The binder, a nanobody (VHH), covers a mostly helical surface of a phage-related protein from Mycobacteriaceae. Along the main helix of this surface, charged and polar side chains at one end give way to aromatic and aliphatic ones toward the other. All structures and binding effects described here are computed rather than measured, and experiments might show something different.

Target sequence: MKQIAWAGRALEDLKGFPREIVQRAGYQLFLLQTGELPKGAKPMPRIGSGCLELVVNGNGTWFRLLVAPNVDADTIWVLHCFQKKTNQTAAGDIQLAQQRLRQIP

Starting binder sequence: EVQLLESGGGEVQPGGSLRLSCAASGFTLGDFLMSWYRQAPGKQREWVSHIFSDGATNYAESVKGRFTISRDNAKNTLYLQMSSLRAEDTAVYYCARADFSSGRLVDVWGQGTLVTVKP

Predicted structure:
């Protein structure tokens, strides 16, 4: 199974979410580790080739993880974790994920 | 100290039932994603089922409809009710606690309890 790595403050930001969201985020990442695509995962080519937005919802609130699962053969990088305020991912969240992706190599 | 202790394993005939228990100490079980895994001889450990802190559950396809995960938060105990057991269910069953801060899904394992389904 691939390892999970955390860019910038992504892990610290995730830990600040409600407990049930952290648990569901972990399950989404587990599915990626086994090679499965989580339900509702959305390609995010604006961030980079192969990047995904993972959907983690709870209690009427919408949370997202921006991930780079294919930076190398052994690692899934979590670039950014945030609460979504609208149906669209904000440009600032995309830009932060882009910055963090560039800093991995 | 955080500990998980499984019990309830044993020998059973095909089609039979067993209930596994996992007593948790050193933490509040209901606050965590809790899981059952199993490992058959010569095979890799595989996920069986989990229960989220809010009570939602998921199952591996191989056990859906036959196994039920549950918990009793007052007793700090996780359960796996197994029914319609088959030879391929023979394995050591492990209780597990999830914490993603370590970069792995599972941060605490129990010692395991052996389930043998006789032919």
């Amino acid at each position: 199974m691939k390892q999970i790595a955390w860019a910038g403050r992504a892990l610290e930001d995730l830990k600040g979410f409600p407990r049930e969201i952290v648990q569901r985020a972990g399950y989404q990442l587990f599915l990626l580790q086994t090679g499965e695509l989580p339900k509702g995962a959305k390609p995010m080519p604006r961030i980079g080739s192969g990047c995904l937005e993972l959907v983690v919802n709870g209690n009427g609130t919408w949370f997202r993880l921006l991930v780079a699962p294919n930076v190398d053969a052994d690692t899934i990088w979590v670039l950014h974790c945030f609460q979504k305020k609208t149906n669209q991912t904000a440009a600032g969240d995309i830009q932060l994920a882009q910055q963090r992706l560039r800093q991995i190599p | 100290e955080v500990q998980l202790l499984e019990s309830g394993g044993g020998e059973v005939q095909p089609g039979g039932s067993l209930r596994l228990s996992c007593a948790a100490s050193g933490f509040t079980l209901g606050d965590f994603l809790m899981s059952w895994y199993r490992q058959a001889p010569g095979k890799q450990r595989e996920w069986v089922s989990h229960i989220f802190s809010d009570g939602a559950t998921n199952y591996a396809e191989s056990v859906k409809g036959r196994f039920t995960i549950s918990r009793d938060n007052a007793k700090n105990t996780l359960y796996l009710q197994m029914s319609s057991l088959r030879a391929e269910d023979t394995a050591v069953y492990y209780c597990a606690r999830a914490d993603f801060s370590s970069g792995r899904l599972v941060d605490v394992w129990g010692q395991g309890t052996l389930v043998t389904v006789k032919p």

Residues are numbered sequentially along each chain, not by an antibody scheme. In the starting complex, the binder's CDR1 meets target R19 and Q23, CDR2 lies against target Q23, R24 and Y27, and CDR3 covers target V22, G26 and F30. The binder's framework residue W47 also rests on target F30. Each step mutates the binder and is compared with the template, the best design up to that point.

Step 1 introduces S101L in CDR3, where the serine only grazes target L11 and K15. Computed binding stays about level, and the starting design remains the template. The leucine settles against target W6, L14 and V22, so a nonpolar patch is within reach, but the contacts do not explain why covering it brings no gain.

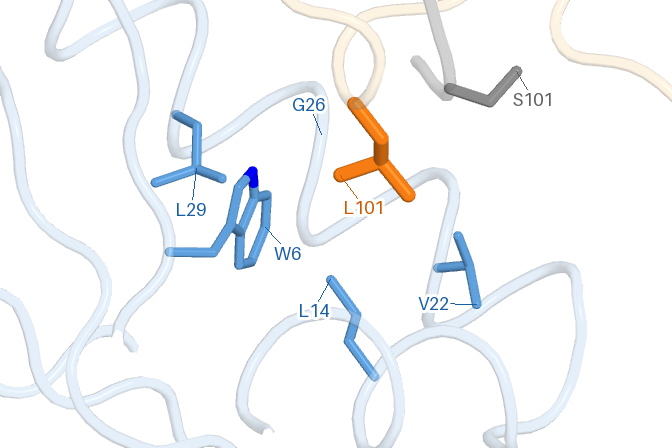
S101L beside target W6, L14, V22, G26 and L29, with the old binder laid onto the new pose (old side chain gray, new one orange, target residues blue). Here and below, any dashes link polar atoms that lie close in one sampled model; only those that persist from model to model count as bonds in the text.

Step 2, F32Y, adds a hydroxyl to a CDR1 ring that has only marginal contact with target Q23. There is no appreciable change in computed binding, and the mutation is not kept. The tyrosine touches Q23 just as lightly, which suggests that the target offers the hydroxyl no partner.

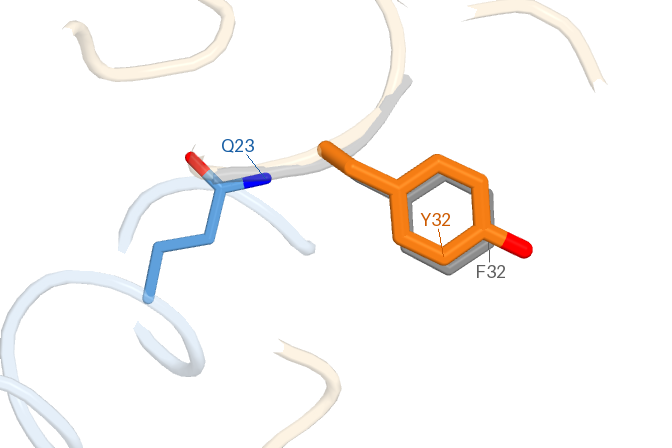
F32Y next to target Q23.

In step 3, S53K replaces a CDR2 serine that hydrogen-bonds to target Q23 through both backbone and side chain. Computed binding goes down sharply, and the template stands. The variant cannot be placed reliably on the target, so its contacts are unknown. A long, charged lysine probably fits poorly where a short hydroxyl sits close against the helix.

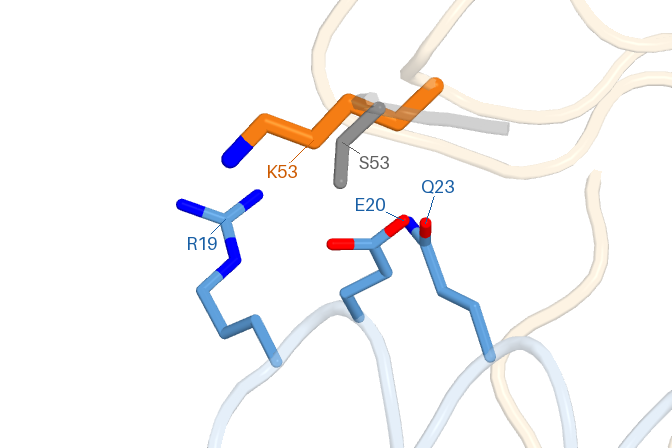
S53K with target R19, E20 and Q23.

Step 4 makes S53G, removing the side chain of the same Q23-bonded serine. Computed binding goes down, and serine is retained. Again no dependable pose emerges. Since glycine cannot crowd the target, small size alone appears insufficient: the serine's hydroxyl, or its firmer backbone, probably contributes.

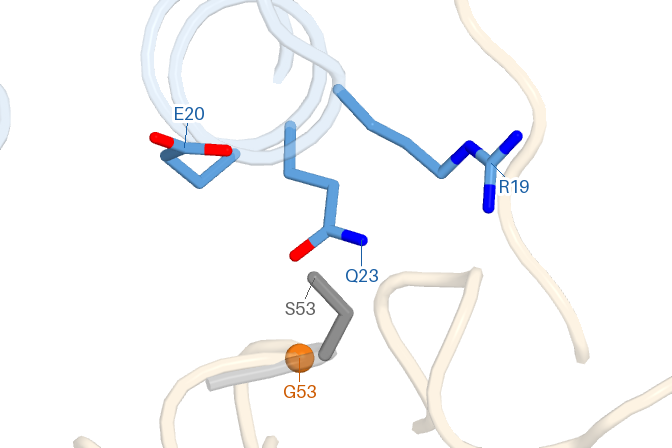
S53G with target R19, E20 and Q23.

Step 5 combines F32Y+D99G. Binder F32 brushes target Q23, while D99 in CDR3 has no lasting contact with the target. The pair sends computed binding far down and is discarded. The bound arrangement is uncertain, but F32Y alone is neutral on this template, which points to D99G. A glycine here may leave CDR3 too flexible to hold its shape.

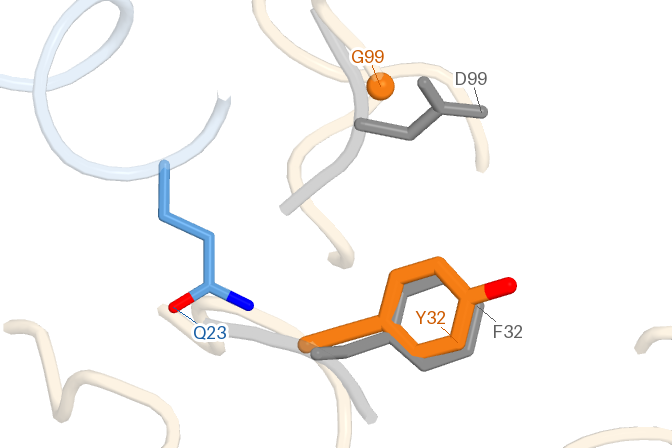
F32Y+D99G, shown with target Q23.

In step 6, F100H alters the CDR3 ring that lies on target V22 and G26. A large drop in computed binding follows, so phenylalanine stays. No trustworthy pose is available to inspect. Target G26 has no side chain and leaves room on the helix for a broad nonpolar group, a role that the smaller, more polar histidine probably fills badly.

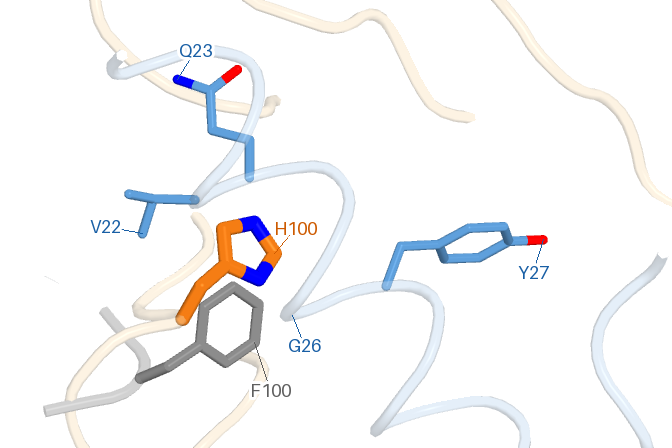
F100H near target V22, Q23, G26 and Y27.

Step 7 pairs F52Y+S102G. In CDR2, F52 lies against target Q23, R24 and Y27, while S102 in CDR3 makes no consistent contact. Computed binding goes up, and this variant becomes the template. Y52 stays on target Q23 and R24 but leaves Y27, and binder F100 now also reaches target W6 and L29. The tyrosine hydroxyl may suit its polar neighbors, and glycine may let CDR3 settle closer, but this step cannot divide the credit between them.

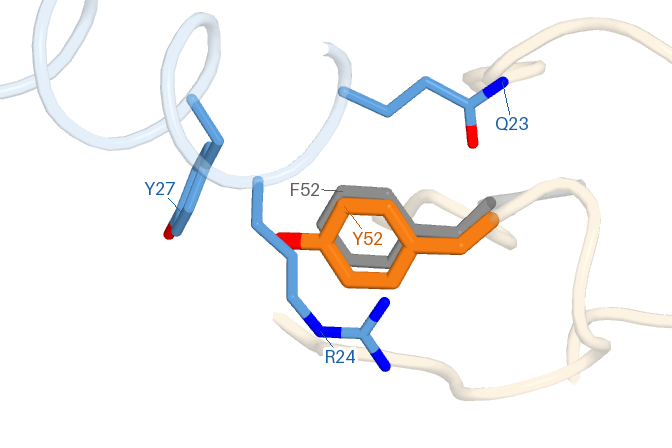
F52Y with target Q23, R24 and Y27.

Step 8, D31E, lengthens a CDR1 aspartate that rests on target R19, forms a salt bridge with it and makes a backbone hydrogen bond to target Q23. With glutamate, computed binding rises, and the mutation joins the template. E31 keeps the packing and the backbone bond, but the salt bridge is no longer seen. The contacts therefore do not account for the gain.

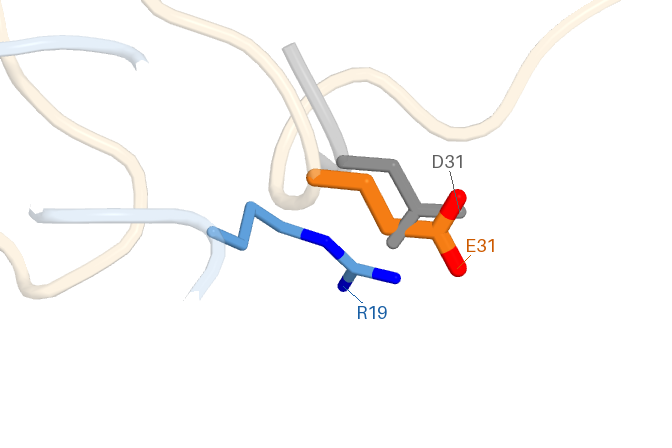
D31E beside target R19.

Step 9 tests F100P at a CDR3 position that by now touches target I4, W6, G26 and L29. Computed binding falls steeply, leaving the template unchanged. Proline only skims target V22, and binder L105 loses its contact with target Y27. The compact proline ring apparently cannot span the nonpolar patch, and its constrained backbone may also distort the loop.

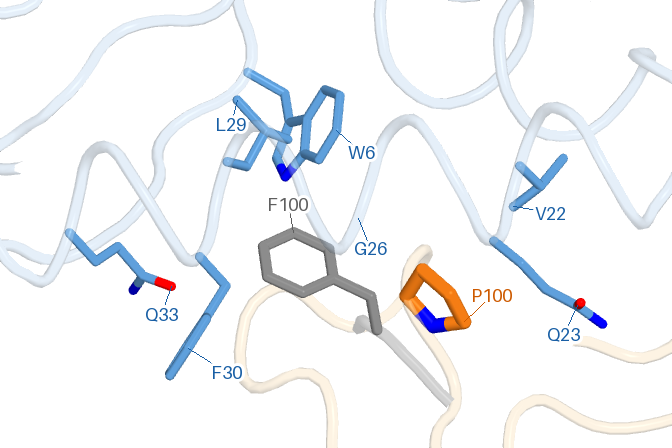
F100P with target W6, V22, Q23, G26, L29, F30 and Q33.

In step 10, Y52N exchanges the CDR2 ring lying on target Q23 and R24 for a short amide. This takes computed binding a long way down, and tyrosine is kept. The variant has no well-defined position on the target. Polarity alone seems inadequate here, probably because a broad ring is needed to lie along the long glutamine and arginine side chains.

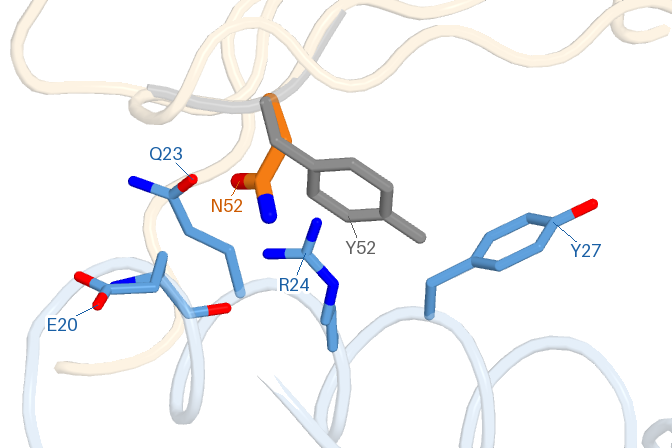
Y52N laid onto the template's pose, with target E20, Q23, R24 and Y27.

Step 11 makes D99N, neutralizing a CDR3 aspartate that has no persistent target contact. Computed binding goes up by a large margin, and the variant is the new template. N99 has no stable contact either, but the interface shifts elsewhere. Binder G102 gains a backbone hydrogen bond to target W6, binder W47 meets target Y27, and binder L105 meets target G26, while binder G103 gives up a backbone bond to target Q33. The effect is probably indirect: removing the charge while keeping a similarly sized side chain, which glycine lacks, may favor a better-fitting loop shape.

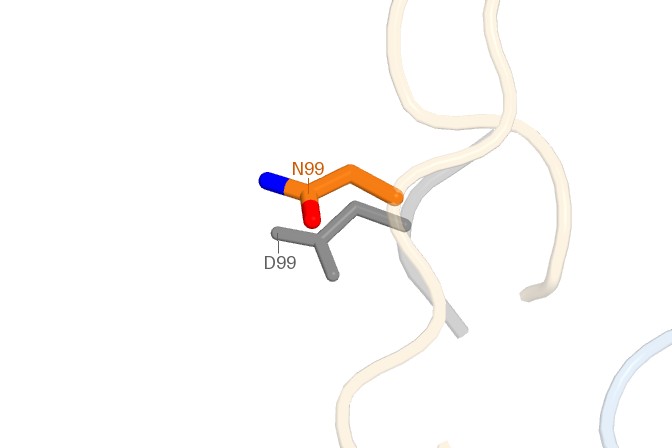
D99N, with no target residue close enough to be drawn.

Step 12 applies S53K+F100H. Binder S53 hydrogen-bonds to target Q23, and binder F100 now sits among target I4, W6, L14, G26 and L29. Computed binding drops heavily, and neither mutation is adopted. No reliable pose is found. Each mutation is damaging alone in the starting design, so both plausibly contribute, although their shares here are unknown.

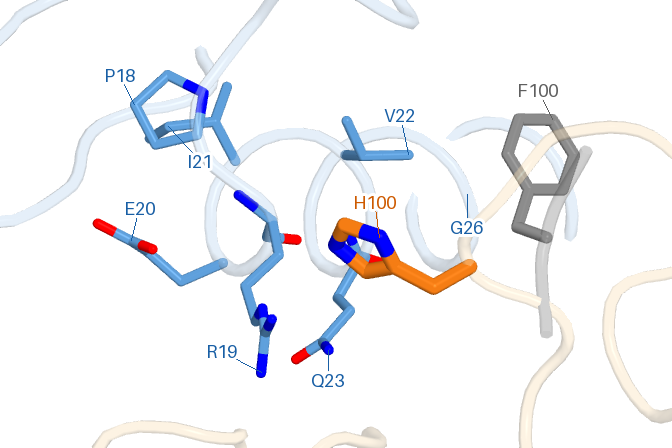
F100H in the double variant, laid onto the template's pose, with target P18 through Q23 and G26.

Step 13, H50R, changes a CDR2 histidine that leans on target Y27. The result is a steep fall in computed binding, and histidine remains. Arginine still touches Y27, but binder W47 loses its own contact with that ring, and the backbone bond from binder G102 to target W6 disappears. The longer, charged side chain may disturb the seating of the binder beyond the mutated site.

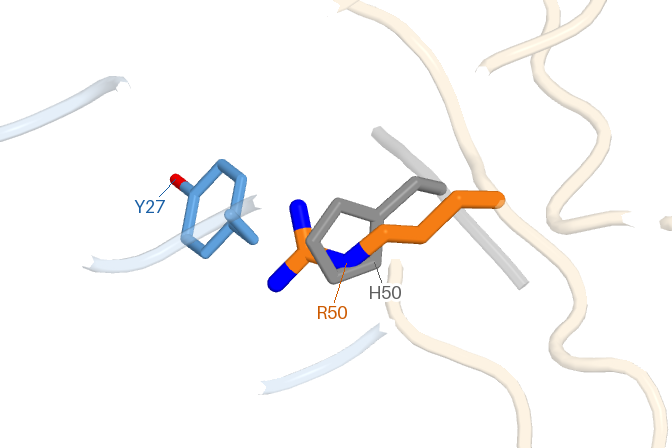
H50R against target Y27.

In step 14, F32Y+F100R changes both the CDR1 ring at the fringe of target Q23 and the CDR3 ring among target I4, W6, L14, G26 and L29. Computed binding goes far down, and the template is retained. The variant's placement is too uncertain to assign contacts. Given the earlier neutrality of F32Y, the likelier cause is F100R, which would put a charge into a nonpolar pocket.

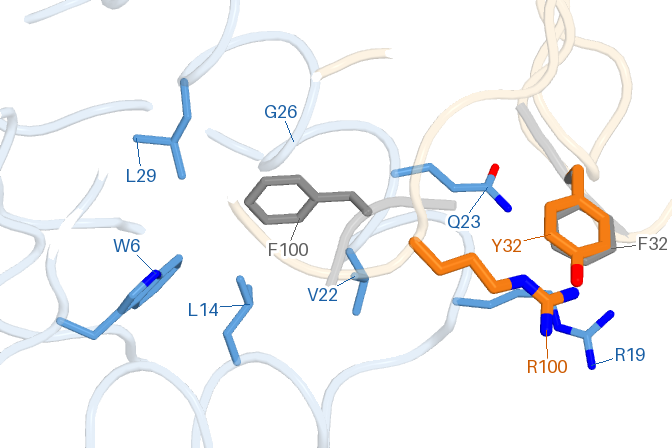
F32Y+F100R laid onto the template's pose, with target W6, L14, R19, V22, Q23, G26 and L29.

Step 15 introduces D54A+G102S. In CDR2, D54 forms a salt bridge with target R24 while lying against the like-charged target E20, and binder G102 makes the backbone bond to target W6. Together the mutations lower computed binding greatly, and both are dropped. A54 still touches E20 but has no salt bridge, and S102 has no lasting contact. Binder F100 also loses target I4, and binder L105 loses target Y27. Any relief from repulsion by E20 seems outweighed, though the loss cannot be assigned to either mutation alone.

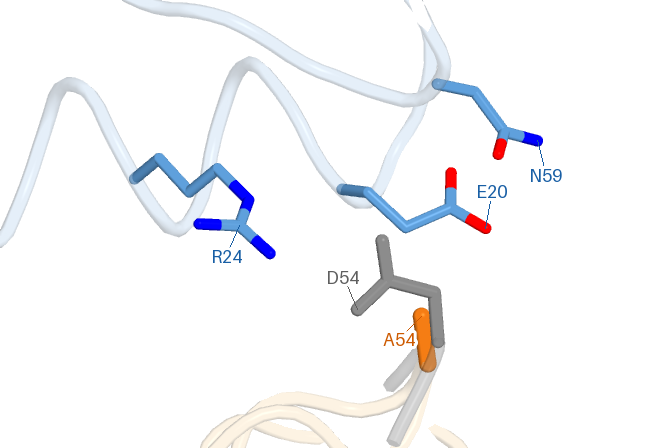
D54A with target E20, R24 and N59.

Step 16, F100I, puts a branched aliphatic side chain in place of the ring that contacts target I4, W6, L14, G26 and L29. Computed binding declines sharply, so F100 is kept. Isoleucine touches target W6, V22 and G26 but misses I4, L14 and L29. Binder W47 picks up target F30, while binder D54 and L105 lose their packing on target E20 and Y27, respectively, and binder G102 loses its bond to target W6. The pocket appears to need the reach and flat shape of phenylalanine as well as its nonpolar character.

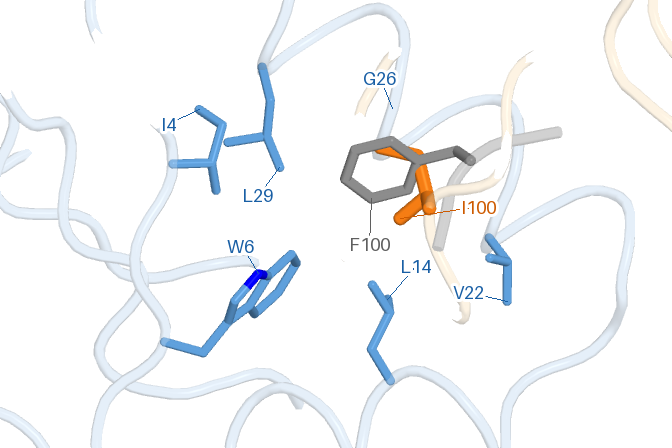
F100I among target I4, W6, L14, V22, G26 and L29.

In step 17, Y52F removes the hydroxyl from the CDR2 tyrosine resting on target Q23 and R24. Computed binding goes down by a wide margin, and tyrosine stays. Phenylalanine touches the same residues, so the contacts leave the loss unexplained. This single mutation does isolate the hydroxyl as important in the current template, and it suggests that F52Y contributes to the gain in step 7.

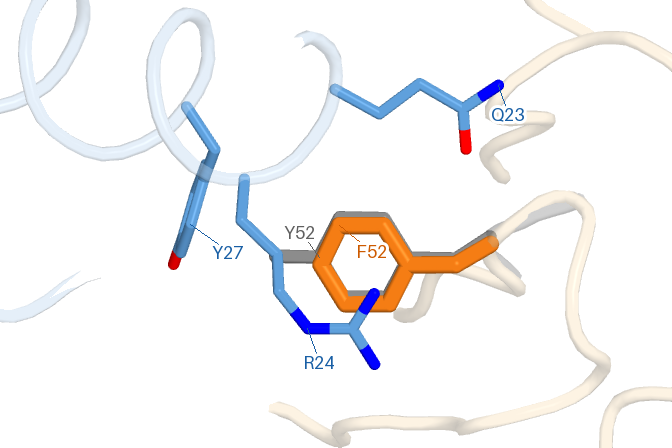
Y52F with target Q23, R24 and Y27.

The best design overall is the template from step 11, which carries D31E+F52Y+D99N+S102G. Its computed binding is far above that of the starting design, and its interface is predicted with confidence.

Final binder sequence: EVQLLESGGGEVQPGGSLRLSCAASGFTLGEFLMSWYRQAPGKQREWVSHIYSDGATNYAESVKGRFTISRDNAKNTLYLQMSSLRAEDTAVYYCARANFSGGRLVDVWGQGTLVTVKP

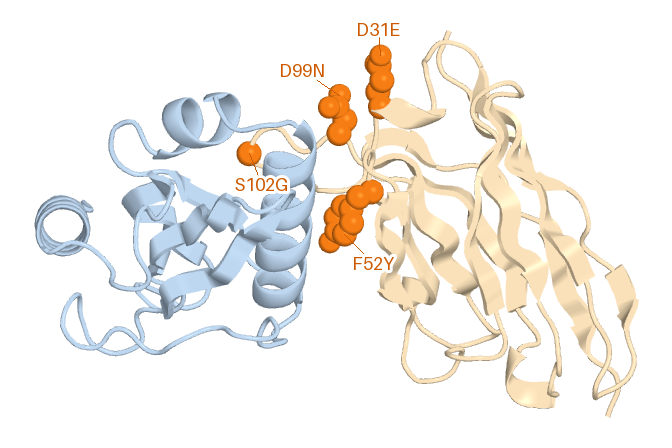
The whole final complex, with the target pale blue, the binder pale orange and the side chains that differ from the start as orange spheres.

The predictions favor a binder that matches both the nonpolar and the polar parts of this surface. The nonpolar pocket formed by target I4, W6, L14, G26 and L29 calls for phenylalanine at binder position 100. Nearby, binder L105 covers target G26, Y27 and F30, and the rings of binder W47 and H50 share target Y27. CDR3 does best with a neutral asparagine at 99, which probably shapes the loop. The favored loop also has a glycine at 102 whose backbone bonds to target W6, although that position is never mutated alone.

The polar part centers on target Q23, which is contacted by binder E31, L33, Y52 and S53. Here the predictions prefer glutamate over aspartate at 31, a ring with a hydroxyl at 52, and a small hydrogen-bonding serine at 53. An aspartate at binder position 54 pairs with target R24, though its separate value is untested. The changes to avoid, because they lower computed binding, are histidine, proline, isoleucine and probably arginine at 100, phenylalanine or asparagine at 52, lysine or glycine at 53, arginine at 50, and probably glycine at 99. A leucine at 101 or a tyrosine at 32 brings no predicted benefit in the starting design.